# Fitting a minibinder to a lipocalin-like domain from Prevotella

A phenylalanine marks this site, sitting on a strand of the target in a surface that mixes cysteines, tyrosines and acidic side chains. The target is a lipocalin-like domain-containing protein from Prevotella sp. P3-122, and the binder is a helical minibinder of 71 residues.

Target sequence: MKKIFLLITFIVFCCTSKAGTPVLRSQLVGKWRLIDENYKDCIETWEFSEDAMTQSCEFKLINEISTYSRPYYLFTGIPSKYVPSLIGQTKSGTHIIYYAEKRKIIQYYEVMSLKNDTLTLRYYADDAIGLSAGYVVLTFLRVKE

Starting binder: MDELEKAFLKIEKEVDDFLERVEKGEKVSEEEVISLIKKIKDLYDDFPEINEIKAIRLKGMVIKIIPKVRQ

Predicted starting complex, target first:
Amino acid sequence: MKKIFLLITFIVFCCTSKAGTPVLRSQLVGKWRLIDENYKDCIETWEFSEDAMTQSCEFKLINEISTYSRPYYLFTGIPSKYVPSLIGQTKSGTHIIYYAEKRKIIQYYEVMSLKNDTLTLRYYADDAIGLSAGYVVLTFLRVKE
Amino acid sequence: MDELEKAFLKIEKEVDDFLERVEKGEKVSEEEVISLIKKIKDLYDDFPEINEIKAIRLKGMVIKIIPKVRQ
Repeated sequence: MKKIFLLITFIVFCCTSKAGTPVLRSQLVGKWRLIDENYKDCIETWEFSEDAMTQSCEFKLINEISTYSRPYYLFTGIPSKYVPSLIGQTKSGTHIIYYAEKRKIIQYYEVMSLKNDTLTLRYYADDAIGLSAGYVVLTFLRVKE
Repeated sequence: MDELEKAFLKIEKEVDDFLERVEKGEKVSEEEVISLIKKIKDLYDDFPEINEIKAIRLKGMVIKIIPKVRQ
């Protein structure tokens, strides 16, 4: 009892430690609308399934939609390697991981918070051009069906 | 520099040149504006691993262009 309780407590404590906010995949699943200044003319929506994430950007003036889907997995911490066997398998984490096939690099988003119907992600711009802060914060509202 | 970076810099210059022409008083057709926005969207489509900074800048280019047609 005591040793098992300590182990369970330690595991829970580790899941709530620094480097992002732990979230359950079940909390992430669904549709999320990006909040930005240009939402009227370029509406961006992200959808998470159990194993895939889909970005859609609607270009209203030309009545066209761009869609990009790729597999993802949740991971606790910043990844040092890509582990495709985790796709659809991990049920919690602090980071959303995917592989950028054309660039052959690991990409990830840090979950800063998921509270009420608001999701906040941080993307570090390791290969970005022109940002002095070195990262961008993305804020989403859940799209309720 | 890879092909995606080259394409991004090229579209950025095309948009800057377009906006400069409009700022100088040149009239532009809706067809030209739509064509430019389609080029930006094509880059967004052909650039599926576009990091969020480049995605934000591509959307920002569209936002800068749209008022020149609708206002």

All structures here are predicted, and every effect on binding is computed from them rather than measured. The binder meets the target mainly through its second and third helices and the loop between them. Each candidate is built on the best design so far and compared with it.

## 1. Tyr44→Glu and Asp45→Ser

Think of Tyr44→Glu with Asp45→Ser as a large downgrade to predicted binding. On the binder's second helix, Tyr44 lies against target Cys57, Phe59 and Ser66, while Asp45 hydrogen-bonds to that serine. The candidate has no reliable pose. Replacing a well-packed ring with a charge is a plausible cause, but either substitution could contribute.

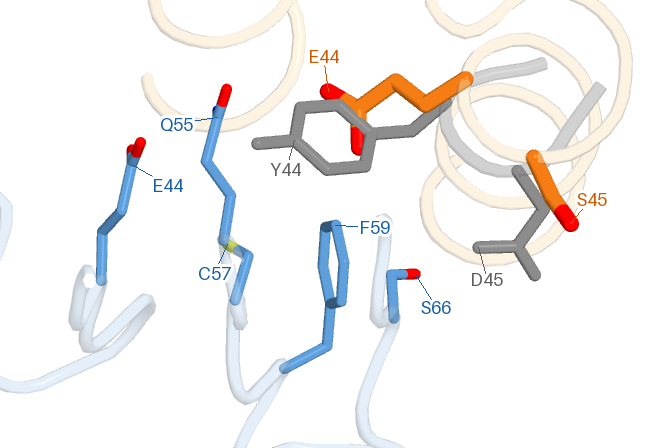
Tyr44→Glu and Asp45→Ser, laid onto the earlier pose near target Cys57, Phe59 and Ser66, with old side chains gray, new ones orange and target residues blue. Dashes in these pictures mark polar contacts in a single prediction; the text counts only contacts that most of the models share.

## 2. Glu49→Pro and Asn51→Asp

Here Glu49→Pro and Asn51→Asp keep predicted binding about steady. In the binder's loop, proline retains contact with target Tyr68 but gives up the glutamate's hydrogen bonds to the backbone of target Glu101 and Lys102. Position 51 loses its hydrogen bond to target Asp127. Binder Ile50 now reaches target Lys102, perhaps compensating.

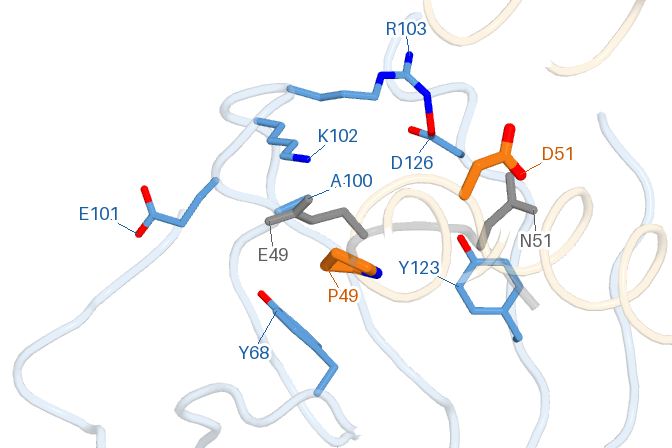
Glu49→Pro and Asn51→Asp near target Tyr68, Lys102, Arg103 and Tyr123.

## 3. Ile50→Val

Modelled engagement of the target by the Ile50→Val variant persists essentially unchanged. The isoleucine has no consistent partner, whereas valine rests against target Lys102 and Arg103, with a backbone hydrogen bond to the latter. Binder Lys41's lost hydrogen bond to target Ser66 may offset this.

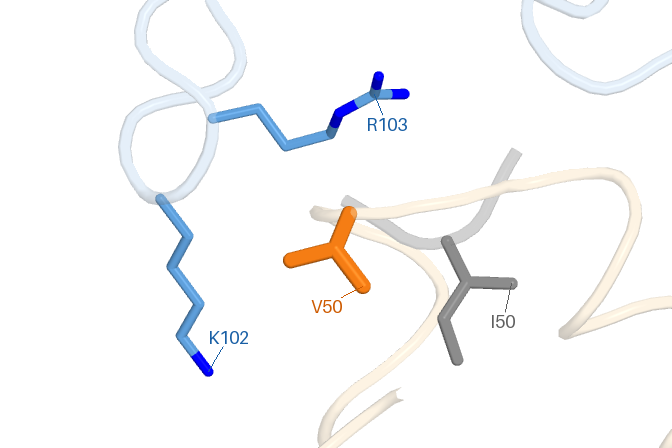
Ile50→Val beside target Lys102 and Arg103.

## 4. Lys59→Met

Lys59→Met, placed in the best design so far, shifts predicted binding unfavorably. This lysine on the binder's third helix lays its hydrocarbon stem against target Cys42 and Cys57 and forms salt bridges with target Asp36 and Glu44. Methionine keeps only the packing, which suggests that the charge matters.

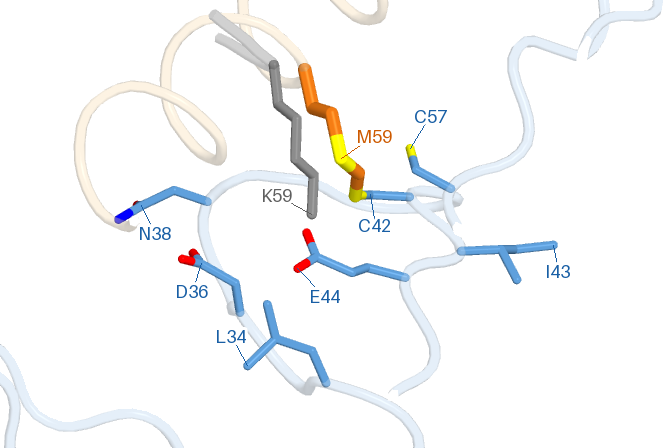
Lys59→Met among target Asp36, Cys42, Glu44 and Cys57.

## 5. Lys38→Arg

If Lys38→Arg is introduced, the computed verdict is no real change. This second-helix position trades packing on target Ile62 for a salt bridge with target Glu64, apparently an even exchange.

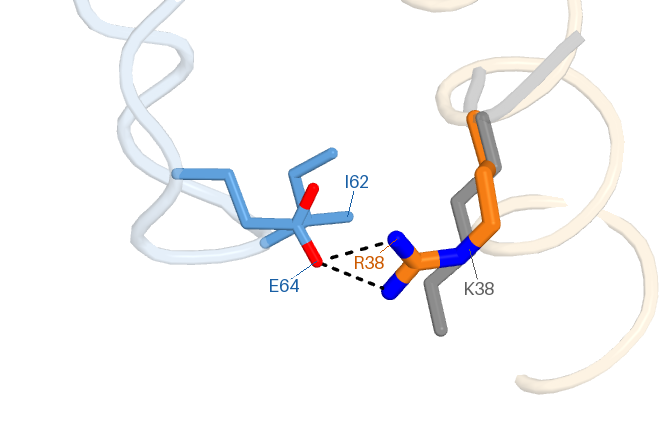
Lys38→Arg near target Ile62 and Glu64.

## 6. Lys41→Leu and Arg70→Lys

The pairing of Lys41→Leu and Arg70→Lys is predicted to be strongly unfavorable, leaving no dependable pose. Binder Lys41 lies across target Phe59 and Ile62, pairs with Glu64 and hydrogen-bonds to Ser66; leucine cannot supply those polar interactions. Binder Arg70 has no regular contact here, so position 41 is the likelier cause, though it is not tested alone.

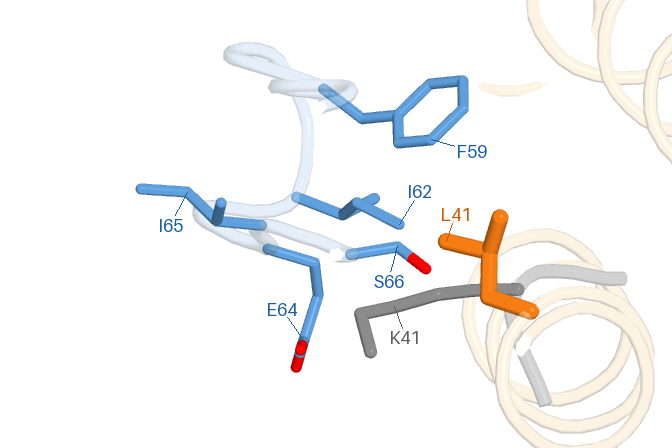
Lys41→Leu near target Phe59, Ile62, Glu64 and Ser66.

## 7. Lys41→Met, Pro48→Leu and Lys59→Gln

Think of Lys41→Met, Pro48→Leu and Lys59→Gln together as a severe downgrade in the model. No convincing pose remains. Both lysines lose the charge needed for their salt bridges, which could explain it. The effect of replacing binder Pro48, which touches target Tyr68 and Lys102, cannot be separated out.

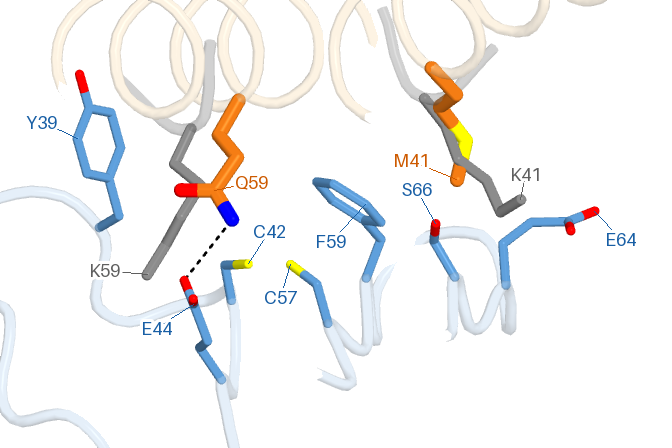
Lys59→Gln and Lys41→Met near target Glu44, Cys57, Phe59 and Glu64.

## 8. Pro67→Gln

Here Pro67→Gln raises predicted binding, and the candidate becomes the best design so far. The proline makes no lasting contact and glutamine only grazes target Asn38, so the contacts hardly explain the gain. Removing a proline may let the binder's third helix form more regularly.

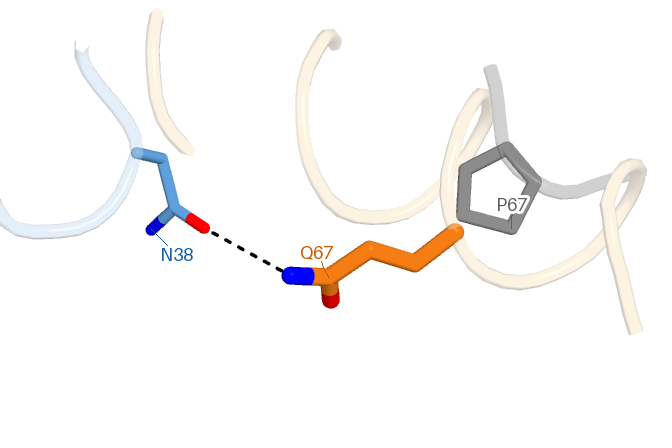
Pro67→Gln beside target Asn38.

## 9. Lys38→Leu, Asn51→Val and Ile66→Glu

Engagement by the Lys38→Leu, Asn51→Val and Ile66→Glu variant is predicted to wane sharply. Binder Leu38 still touches target Ile62 but loses the salt bridge that lysine now makes with target Glu64, and binder Val51 settles against target Asp127. At the binder's position 66, glutamate keeps contact with target Leu61 but not Asp41. An acid probably suits that greasy and acidic neighborhood poorly, although no substitution is isolated.

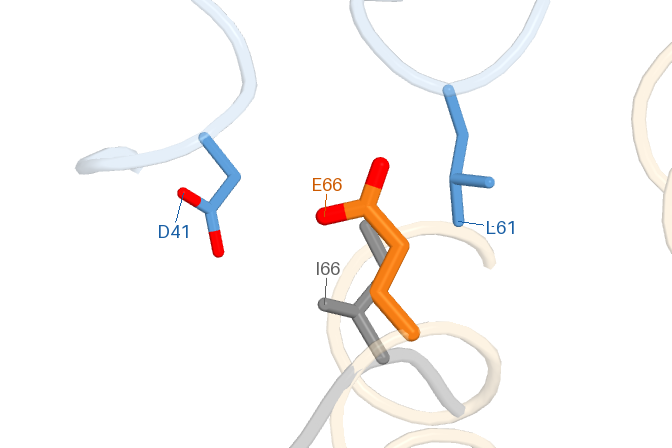
Ile66→Glu near target Asp41 and Leu61.

## 10. Glu49→Pro

Glu49→Pro, placed alone in the best design so far, leaves predicted binding about where it was. Again only the contact with target Tyr68 survives, so the glutamate's hydrogen bonds to the target backbone look dispensable.

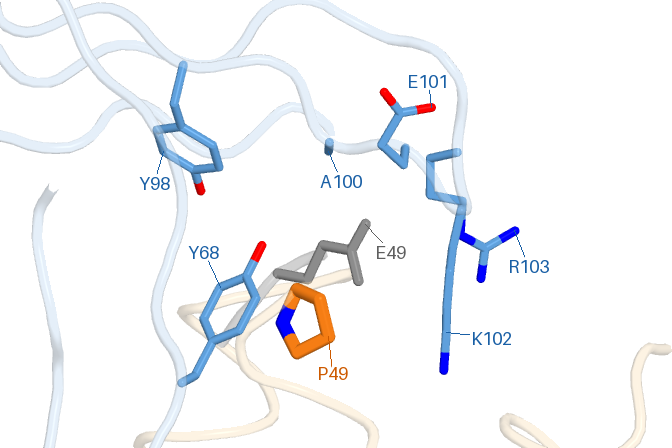
Glu49→Pro near target Tyr68, Ala100, Glu101 and Lys102.

## 11. Lys38→Arg and Glu52→Phe

If Lys38→Arg and Glu52→Phe are introduced, the predicted verdict is little change. Arginine keeps the salt bridge to target Glu64 but leaves Ile62. Binder Glu52, on the third helix, sits close to the like charge of target Glu44. Phenylalanine removes that pairing and fits against target Trp46, Tyr123 and Leu138, yet this brings no net gain, for reasons the contacts leave unclear.

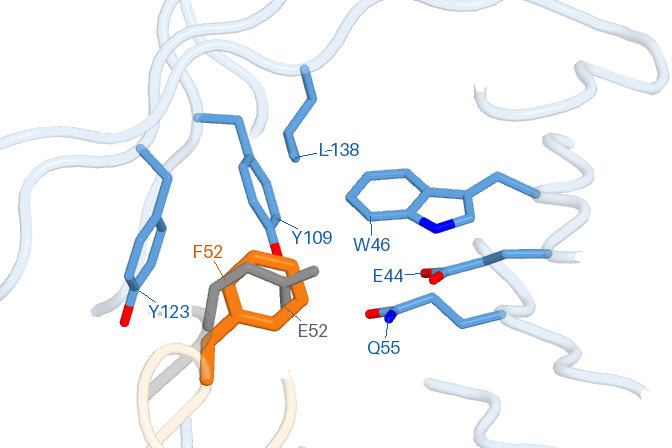
Glu52→Phe among target Glu44, Trp46, Tyr123 and Leu138.

## 12. Leu4→His and Val33→Ala

For Leu4→His with Val33→Ala, the prediction is unfavorable. Neither side chain at the binder's position 4 holds a target contact, and alanine loses only a glancing touch on target Leu61. The interface explains little; weaker packing within the binder is one possibility.

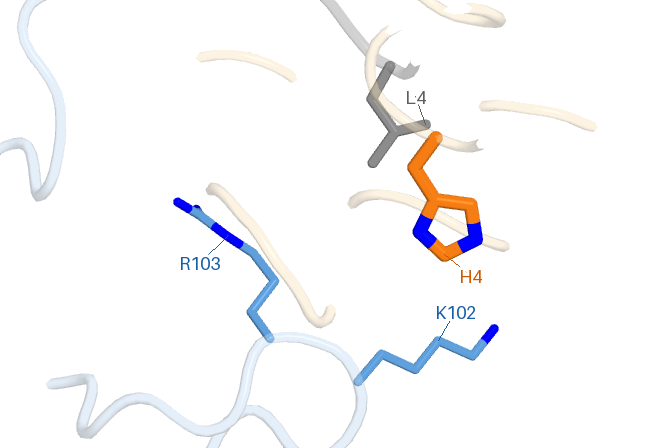
Leu4→His with target Lys102 and Arg103.

## 13. Glu49→Pro, Glu52→Gln and Ile53→Val

Think of Glu49→Pro, Glu52→Gln and Ile53→Val as an upgrade to predicted binding, and all three are carried forward. Binder Gln52 sheds the charge near target Glu44, stays against Tyr123 and hydrogen-bonds to Gln55 and Tyr109. Binder Val53 keeps target Tyr123 and Ala125 but lets go of Val136. Since the proline is neutral alone, the gain probably involves the other substitutions, with glutamine offering the clearer chemical rationale.

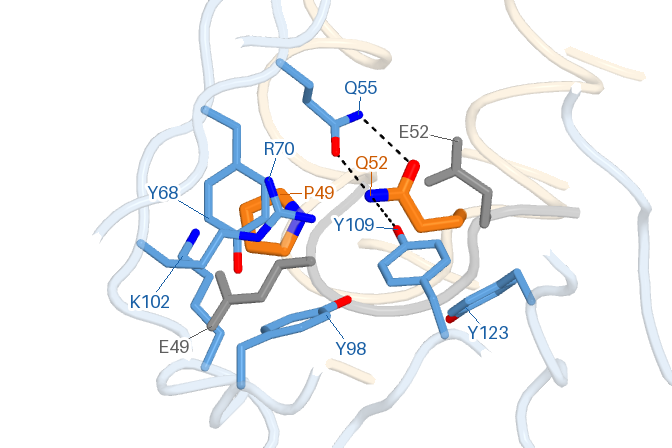
Glu52→Gln and Glu49→Pro near target Gln55, Tyr68, Tyr109 and Tyr123.

## 14. Glu5→Asp

Here Glu5→Asp keeps computed binding steady. Neither acid engages the target from this position on the binder's first helix.

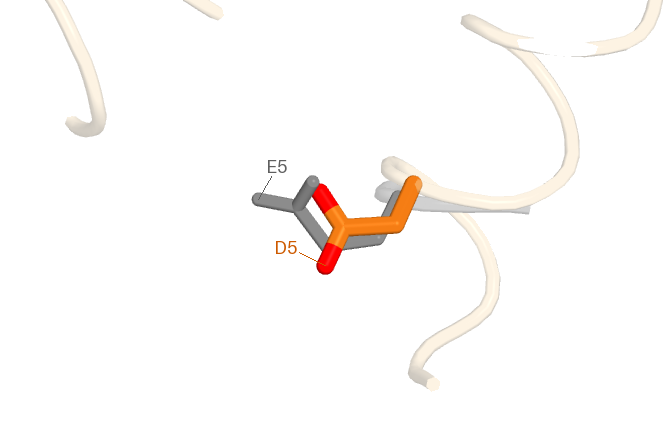
Glu5→Asp, with no target residue close enough to draw.

## 15. Lys59→Leu

Predicted engagement by the Lys59→Leu variant falls steeply. Leucine lies against target Glu44, Cys57 and Phe59, putting hydrocarbon beside the carboxylate that lysine paired with. Binder Val62 also loses target Cys42. As with methionine, packing seems unable to replace the positive charge.

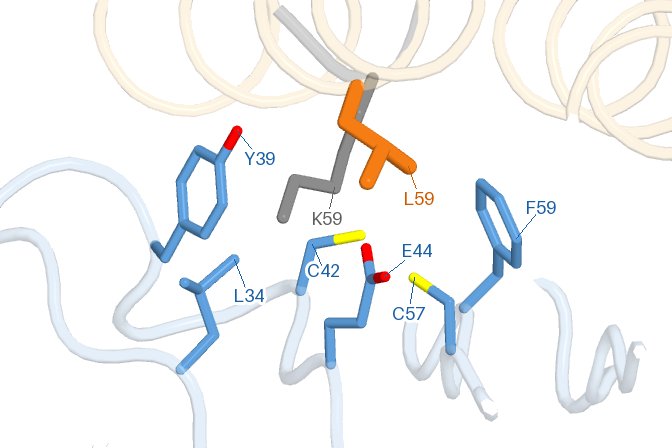
Lys59→Leu among target Cys42, Glu44, Cys57 and Phe59.

## 16. Ile34→Val, Pro48→Ile and Gln52→His

Together, Ile34→Val, Pro48→Ile and Gln52→His leave modelled binding roughly where it was. Binder Val34 keeps target Ile62, and binder Ile48 adds target Gln55 to the existing Tyr68 contact. Histidine preserves the hydrogen bond to target Tyr109 and reaches Trp46, but drops the bond to Gln55. Binder Ile50 loses a backbone hydrogen bond to target Arg103, so gains and losses may cancel.

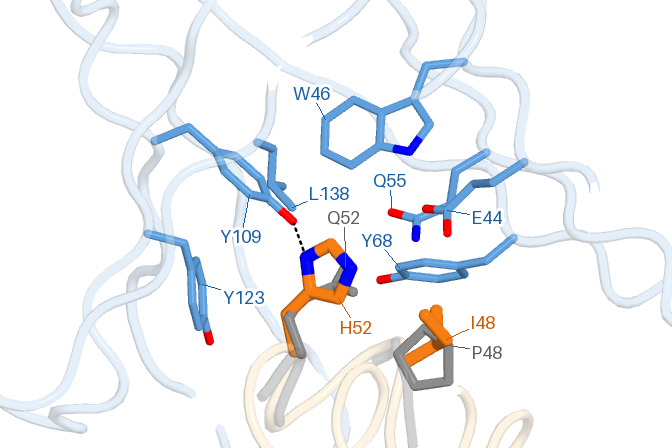
Gln52→His and Pro48→Ile near target Trp46, Gln55, Tyr68 and Tyr109.

## 17. Pro48→Leu and Ile56→Ser

If Pro48→Leu and Ile56→Ser are introduced, the predicted verdict is improvement, and both are kept. Leucine, at the end of the binder's second helix, spans target Gln55 and Tyr68. Serine, like the isoleucine before it, only brushes target Val136 and Leu138. Nearby, binder Ile50 gains a backbone hydrogen bond to target Gln107, binder Gln52 reaches target Leu138, and binder Val53 meets target Tyr135. The region may be seating better, but neither substitution can take sole credit, especially as Ile48 makes similar contacts in a neutral candidate.

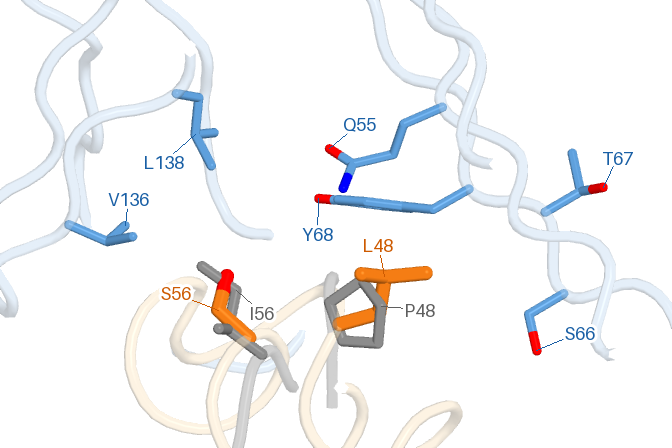
Pro48→Leu and Ile56→Ser near target Gln55, Tyr68, Val136 and Leu138.

## What this target wants from a binder

Candidate 17 is the best design overall, carrying Pro48→Leu, Glu49→Pro, Glu52→Gln, Ile53→Val, Ile56→Ser and Pro67→Gln. Its interface is modelled confidently, and its predicted binding is far better than that of the start.

Final binder: MDELEKAFLKIEKEVDDFLERVEKGEKVSEEEVISLIKKIKDLYDDFLPINQVKASRLKGMVIKIIQKVRQ

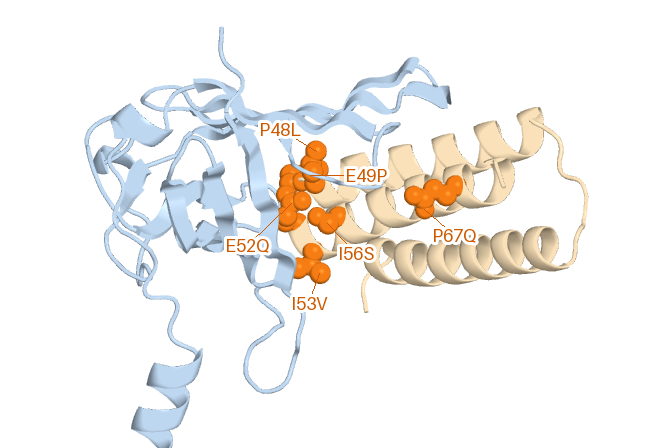
The final complex, with the target pale blue, the binder pale orange and side chains that differ from the start as orange spheres.

The predictions favor long, positively charged side chains where the target sets acids beside nonpolar surface. The firmest case is binder Lys59, bridging target Asp36 and Glu44 over Cys42 and Cys57. Binder Lys41 appears to do similar work at target Phe59 and Glu64. Binder Tyr44 and Asp45, facing target Phe59 and Ser66, also seem worth keeping, although they are tested only as a pair.

Around the binder's loop, the best model has nonpolar residues at 48 and 49 against target Tyr68, a neutral hydrogen-bonding side chain at 52 toward target Gln55 and Tyr109, and valine at 53 against target Tyr123. Binder Ile37, Val62, Ile63 and Ile66 supply further hydrophobic packing, and glutamine is preferred to proline at 67.

The predictions argue against uncharged replacements at binder position 59 and, less directly, against losing the charge at 41, putting acids at 44 or 66, or disturbing Leu4 and Val33 together.